Student: What is the target, and where does the binder sit?

Tutor: It is RsmD, a 16S rRNA guanine methyltransferase from Eubacteriales. The site spans a helix, nearby loops and an exposed strand edge. All structures and outcomes here are computed predictions, not measurements.

Student: The target sequence is MRVITGTAKGTKLIAVKGMHTRPTTDKVKEAIFSILSTRVLVDKVLDLFAGTGALGIEALSRGALSCVFVDNDRNSISVIKTNLEKTKLLNKGTVVQKDVFAYLDACKDKYDLVFMDPPYDKNFIQKSLSMLDINDIINEKGVIVCESSADDIIEDRYHHFQIYREYLYGGTKITVFYAKG

The starting design, a 72-residue minibinder, is MGRFNPELEDKFEKFLVANGVKETSRGTILIPLDLELEIARKNPDKFKDDPEFDAFFQAKLAYLEQLERDRQ

Computed backbone of the complex, before any changes:
């Protein structure tokens, strides 16, 4: 996978354990950023279940002021730090080794863009969205991008944000939420 | 291009569906990146009478063209 555009355009990112084919992951990232059309700065980004950090790093390369990367896996944390060094974005990234739900429970910050790609488990998706809602973590005009399995059912039942649209790319569903103004 | 604007995005996506991008009966869009560029490229001046949307549309077209160049 490589950074598509911005200050780090063309930088190759290392992967956690290298088991997934890069073309599929690259295409999902391309689809997400086509949907978002983010060519102008978003200020604060949160990358939950960050993995390699590819989504948050892309946002930083495109001019986001800061990104918090949250993952509980030690290997993912090491990979994210390496990728931030490779892209020269380390000074804009905060890398947090923590259970995502523990992070969200304690979170006092608000974000303009939230990525979440939880493990394929219906309860992780619902719990993450519920905590983003209860703790009011999304700013005005903010966006949540949820990556899930194509057969997951994502409910539109939150107080601070609502579904804009769902998208399918192969076996992957992308659900975009936006802040209720 | 600014922050996410659901009205401008919806207008663009409706334009894509009208030109062959598939949508399920529930309104879920099936994304084929190559078809988006083909549709947008064939219609470069379609929205010139709507300056706000045309600016959005031209930014989308430029992004899709950048993706094509990066694959080559």

Each variant is built on the incumbent, the best design so far, and compared with it. I only have budget for mutations that improve binding. Does D10E qualify?

Tutor: It qualifies; predicted binding rises greatly, making this the incumbent. In the binder's first helix, Glu10 keeps the hydrogen bond with the target's Tyr164 but loses Asp10's salt bridge to Arg165, so its own contacts don't explain the gain. The benefit may be indirect: the binder's Phe4 now packs against the target's Leu36 and forms a backbone hydrogen bond with it.

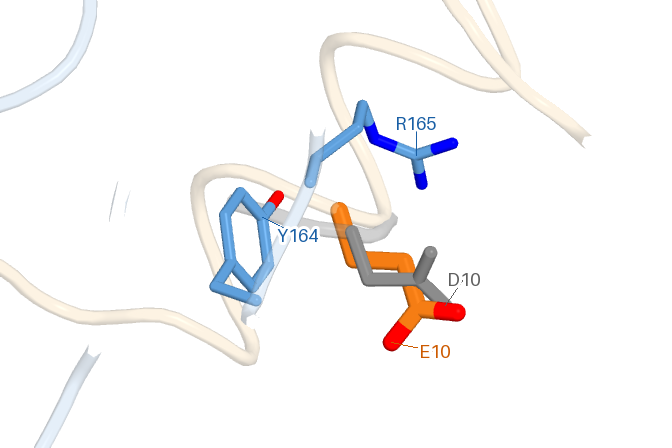
D10E beside the target's Tyr164 and Arg165, with the old side chain gray, the new one orange and target residues blue. Only one of the repeated predictions is pictured each time, with dashes for its possible hydrogen bonds; the discussion ignores those that don't recur across predictions.

Student: Do G2I and F4W together reduce affinity?

Tutor: Yes, predicted affinity falls sharply. In the N-terminal loop, Ile2 loses glycine's backbone bond to the target's Leu41 and only grazes the surface. Trp4 still occupies the hydrophobic patch around the target's Val143, Tyr164 and Val176, but loses the backbone bond to Leu36. Either larger side chain could be displacing the loop.

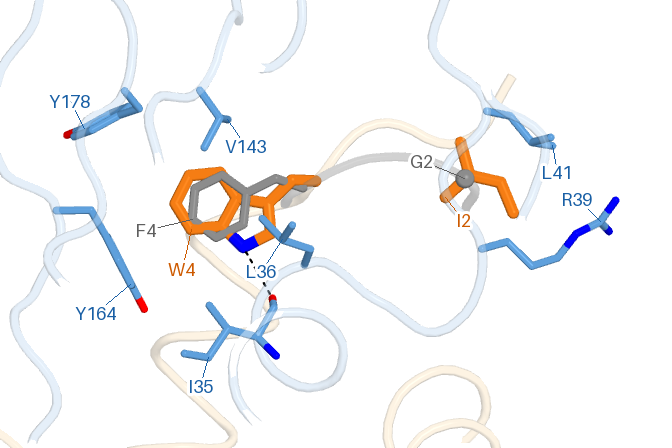
G2I and F4W with the target's Ile35, Leu36, Leu41, Val143 and Tyr164.

Student: Will R3M let the binder engage more strongly?

Tutor: No, less strongly in the prediction. Arg3 rests against the target's Val42. Met3 adds Val40, Leu113, Val143 and a backbone bond to Ser37, but the binder's Gly2 and Phe4 lose their backbone bonds. The extra packing seems to cost the loop its alignment.

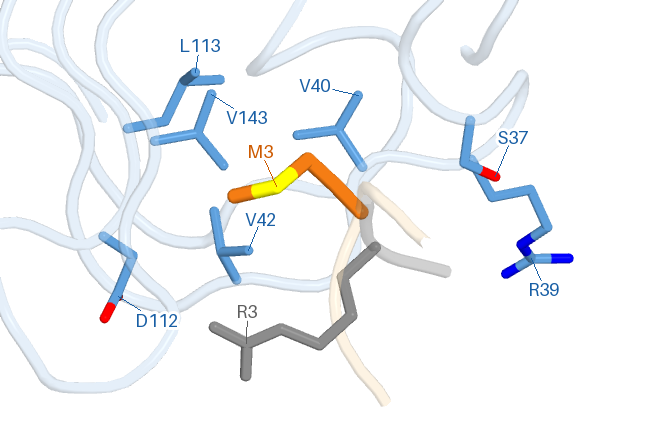
R3M with the target's Ser37, Val40, Val42, Leu113 and Val143.

Student: Is complex formation favoured or disfavoured by R3L?

Tutor: Strongly disfavoured, as modelled. Leu3 reaches the same hydrophobic residues as methionine and sacrifices the same flanking backbone bonds, this time without gaining one to the target's Ser37.

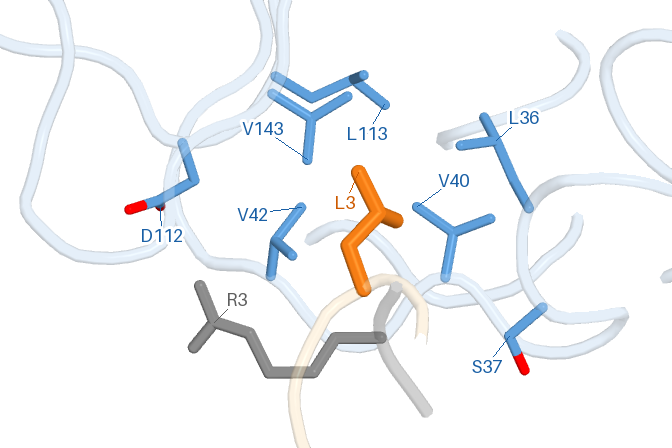
R3L with the target's Val40, Val42, Leu113 and Val143.

Student: Is the F4W, E10K variant likely to gain or lose affinity?

Tutor: It is predicted to lose affinity. Trp4 again gives up the backbone bond to the target's Leu36, despite bonding to Ile35's backbone. Lys10 keeps its bond with the target's Tyr164 and packs against it, but brings positive charge near Arg165. Either mutation could be responsible.

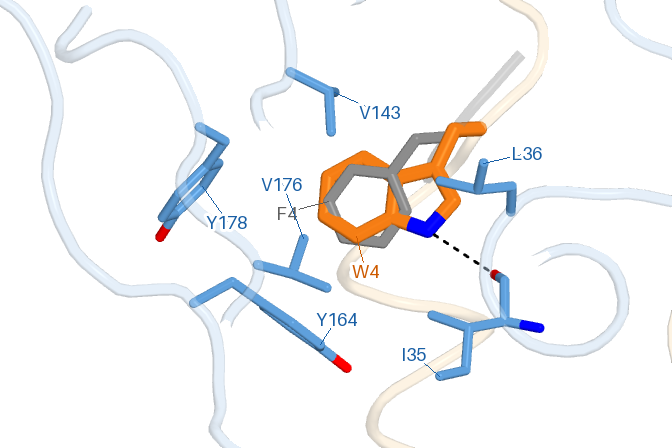
F4W with the target's Ile35, Leu36, Val143, Tyr164 and Tyr178.

Student: Does F4L with L67F disrupt association?

Tutor: Yes, predicted association is severely disrupted, and no reliable binding arrangement emerges. Leucine may underfill Phe4's patch, or phenylalanine may crowd the spot where Leu67, in the binder's third helix, meets the target's Glu30. Both are conjectures.

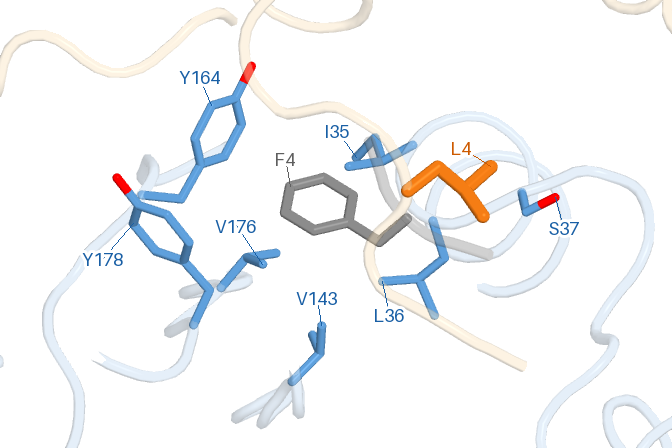
F4L laid onto the earlier design's pose, with the target's Ile35, Leu36, Val143 and Tyr164.

Student: Does E13Q with I31F earn a place in my budget?

Tutor: It doesn't; predicted binding drops steeply. Glu13, in the first helix, hydrogen-bonds to the target's Tyr164 and Tyr167 and forms a salt bridge with Arg165. Neutral Gln13 merely packs against Arg165. In the binder's central loop, Phe31 trades contact with the target's Tyr167 for Ala31, Ser34, Ile35 and a backbone bond to Leu168, while the binder's Phe4 loses Ile35 and Leu36. Lost charge and added bulk are both plausible causes.

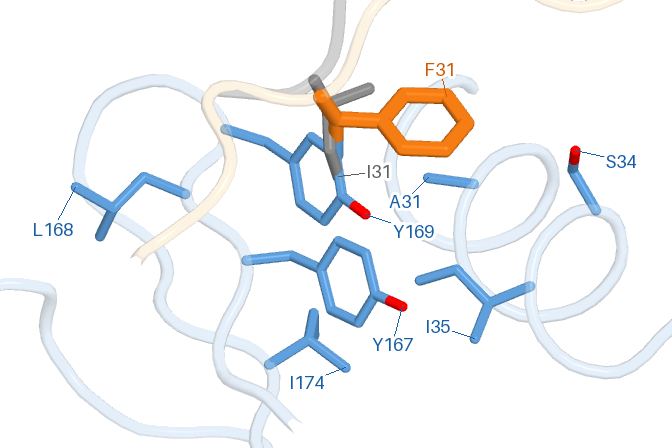
I31F with the target's Ala31, Ser34, Ile35, Tyr167, Leu168 and Tyr169.

Student: Do E13P and I29L lower affinity?

Tutor: Yes, by a wide margin in the prediction. Leu29, in the central loop, preserves isoleucine's packing and its backbone bonds to the target's Glu166 and Leu168. Pro13 loses glutamate's polar contacts and may distort the helix, and the binder's Phe4 slips as it did with Gln13. That points toward position 13, without isolating it.

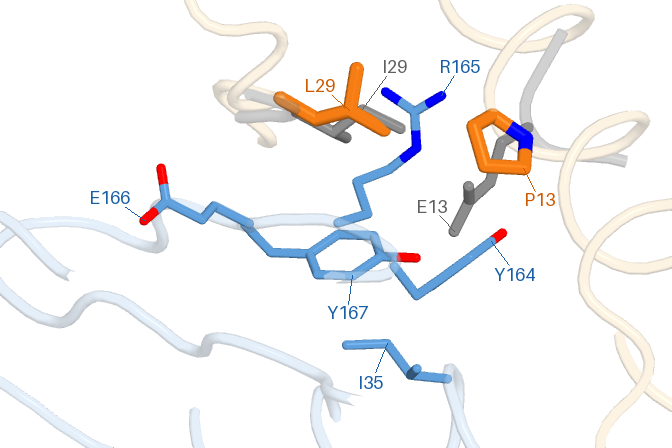
E13P and I29L with the target's Tyr164, Arg165, Glu166 and Tyr167.

Student: Will F4V with E13L give stronger engagement?

Tutor: No, it is predicted to be much weaker, with no trustworthy placement of the binder. Valine lacks the reach of Phe4's ring, and leucine cannot make Glu13's hydrogen bonds or salt bridge, so two likely anchors go at once.

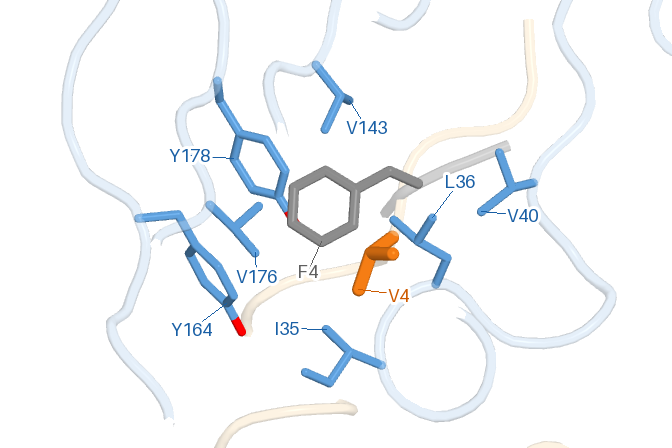
F4V with the target's Ile35, Leu36, Val143, Tyr164 and Val176.

Student: Does Y63D favour or disfavour the complex?

Tutor: It heavily disfavours the predicted complex, leaving the binder's position uncertain. From the third helix, Tyr63 packs against the target's Ser34, Thr38 and Arg62, and hydrogen-bonds to Arg62 and the backbone of Glu30. Aspartate might seem suited to a nearby arginine, but is probably too short to bridge these residues and offers no ring for packing.

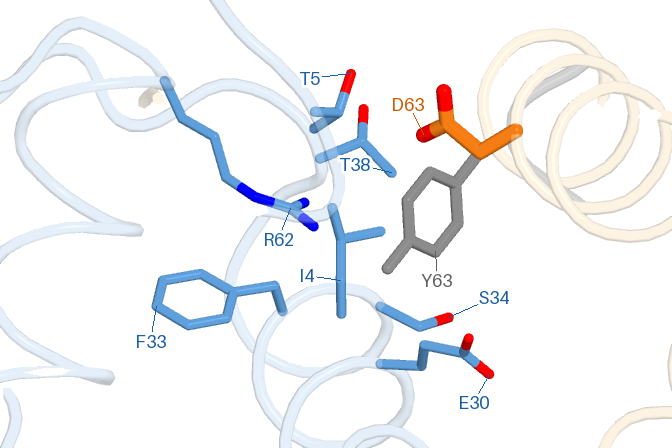
Y63D laid onto the earlier design's pose, with the target's Glu30, Ser34, Thr38 and Arg62.

Student: Should R3K with E10K gain or lose affinity?

Tutor: Expect a large loss; no dependable complex is modelled. Lys3 keeps the positive charge but lacks the flat guanidinium group of Arg3, which lies by the target's Val42. Lys10 again reverses a charge near the target's Arg165. Their effects cannot be separated.

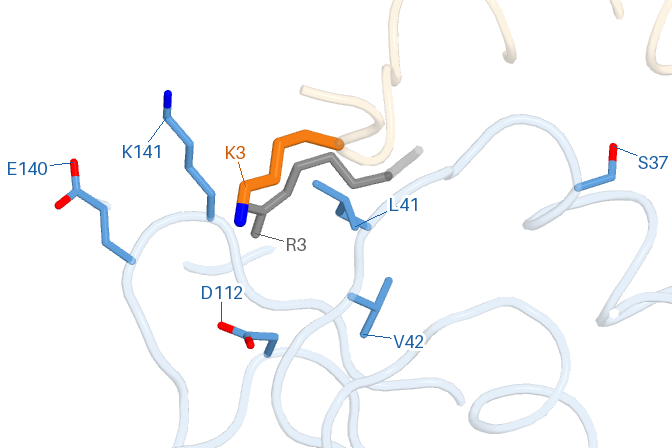
R3K with the target's Val42, Asp112, Glu140 and Lys141.

Student: Do E23D and I29Y disrupt association?

Tutor: Yes, predicted association weakens and the binder shifts. Asp23, in a loop, retains glutamate's salt bridge to the target's Arg165. Tyr29 loses isoleucine's packing on Arg165 and Tyr167 and its backbone bonds to Glu166 and Leu168, only resting against Leu168. The binder's Gly2 and Phe4 also lose their backbone bonds. The ring may be too bulky for this strand edge, though the shorter Asp23 could contribute.

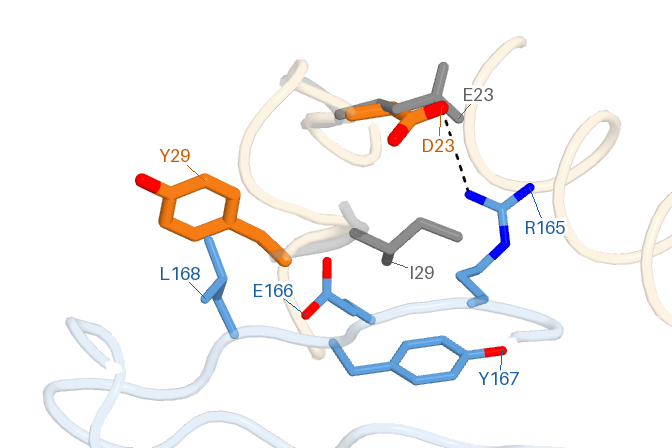
E23D and I29Y with the target's Arg165, Glu166, Tyr167 and Leu168.

Student: Does R3Y qualify for my budget?

Tutor: It doesn't; computed binding goes down. Tyr3 extends the packing from the target's Val42 to Leu36, Leu113 and Val143, and hydrogen-bonds to the backbones of Asp112 and Val143. Yet the binder's Gly2 and Phe4 lose their backbone bonds, as with methionine and leucine. Those bonds appear to be worth more than the added contacts.

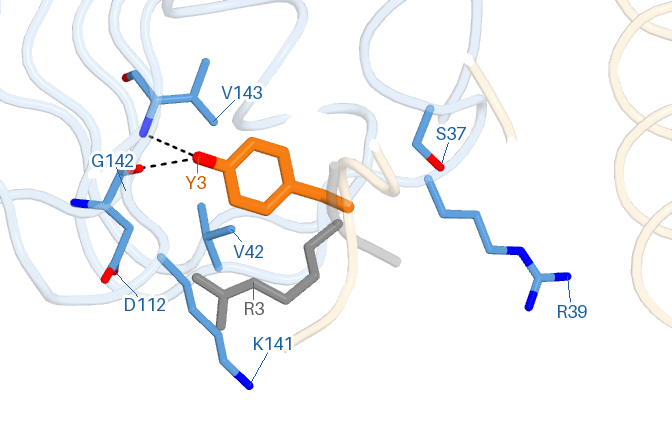
R3Y with the target's Val42, Asp112 and Val143.

Student: Does E9Q with I31L reduce affinity?

Tutor: No, it raises predicted affinity, and this becomes the incumbent. Gln9, in the first helix, keeps glutamate's packing on the target's Ile35 and Tyr164 without placing a charge against those largely nonpolar side chains. Leu31 still meets the target's Tyr167 and Tyr169, and restores a backbone bond to Leu168 seen in the starting design. Either mutation may help.

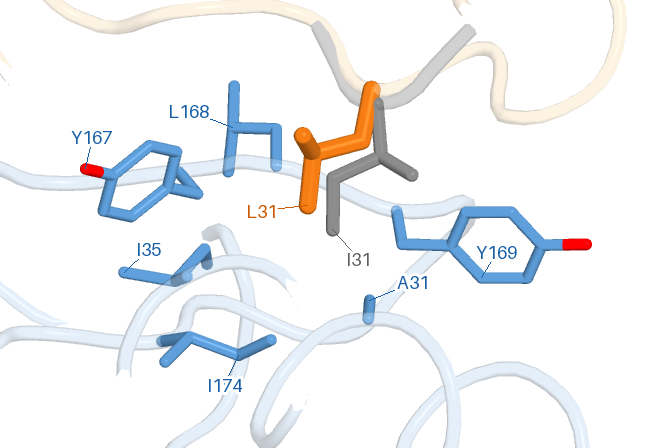
I31L with the target's Ala31, Tyr167, Leu168 and Tyr169.

Student: Will F4Y with E10Y make the binder engage more strongly?

Tutor: No, far less strongly, as modelled. Tyr4 loses packing on the target's Ile35, Tyr164 and Val176, along with the backbone bond to Leu36; its hydroxyl may suit this greasy patch poorly. Tyr10 leaves the target's Tyr164 to lie against Arg165, and the binder's Gln9 and Glu13 also loosen their hold on Tyr164. Blame cannot be assigned to just one.

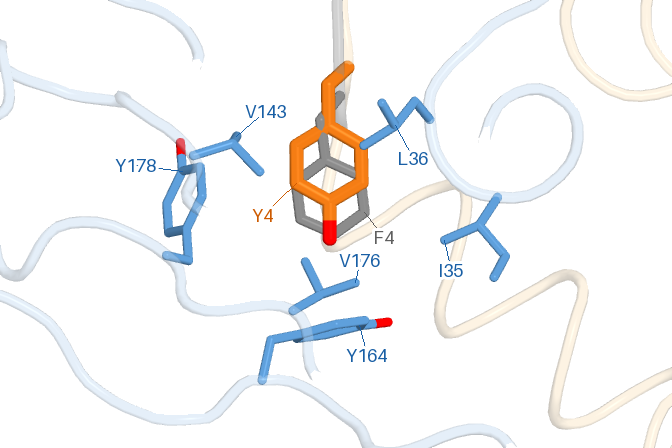
F4Y with the target's Ile35, Leu36, Val143, Tyr164 and Tyr178.

Student: Is complex formation favoured or disfavoured by P32D with E52I?

Tutor: Favoured in the prediction, so this becomes the incumbent. Neither position 32, in the central loop, nor position 52, in the third helix, touches the target consistently before or after. Contacts don't explain the gain, though an effect on the binder's own fold is possible.

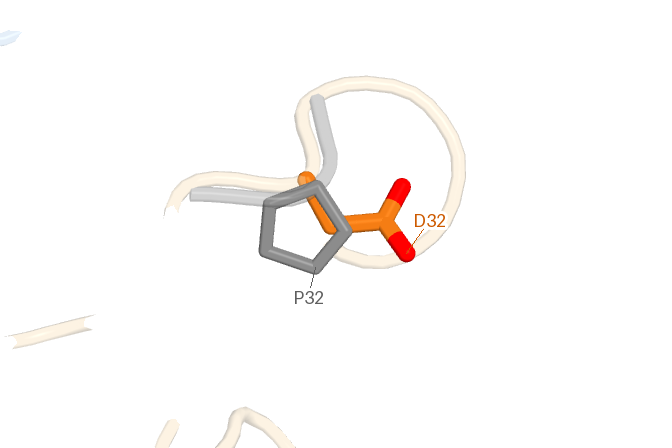
P32D, with no target residue close enough to be drawn.

Student: Which design is best overall?

Tutor: That last incumbent, carrying E9Q, D10E, I31L, P32D and E52I. Its interface is confidently modelled, and its predicted binding is far better than the starting design's.

Its sequence is MGRFNPELQEKFEKFLVANGVKETSRGTILLDLDLELEIARKNPDKFKDDPIFDAFFQAKLAYLEQLERDRQ

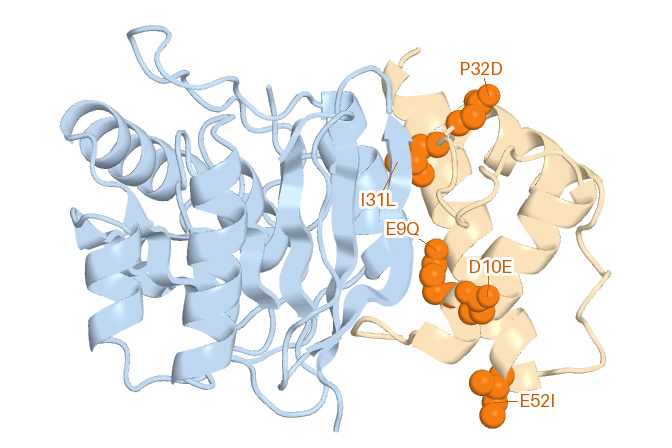
The final complex, with the target pale blue, the binder pale orange and side chains that differ from the start as orange spheres.

Student: So what does this target want from a binder?

Tutor: The predictions favour an N-terminal loop whose Gly2 and Phe4 make backbone bonds to the target's Leu41 and Leu36, with the phenylalanine ring in the patch around Ile35, Val143, Tyr164 and Val176. Between them, arginine outperforms methionine, leucine and tyrosine.

They also favour binder glutamates at 10, 13 and 23, all forming salt bridges with the target's Arg165 in the final model, with Glu13 bonding to Tyr164 and Tyr167 too. Aliphatic side chains at binder positions 29 and 31 suit the backbone pairing with the target's Glu166 and Leu168. In the third helix, Tyr63 seems to need its ring and reach, while Asp70 and Arg71 pair with the target's Lys9 and Glu30, though those two are untested.

The predictions argue against aspartate at 63 and against extra packing bought with backbone bonds. Replacing Phe4 or Glu13, putting lysine at 10, or putting aromatics at 29 or 31 also looks unfavourable, although that evidence comes only from paired mutations.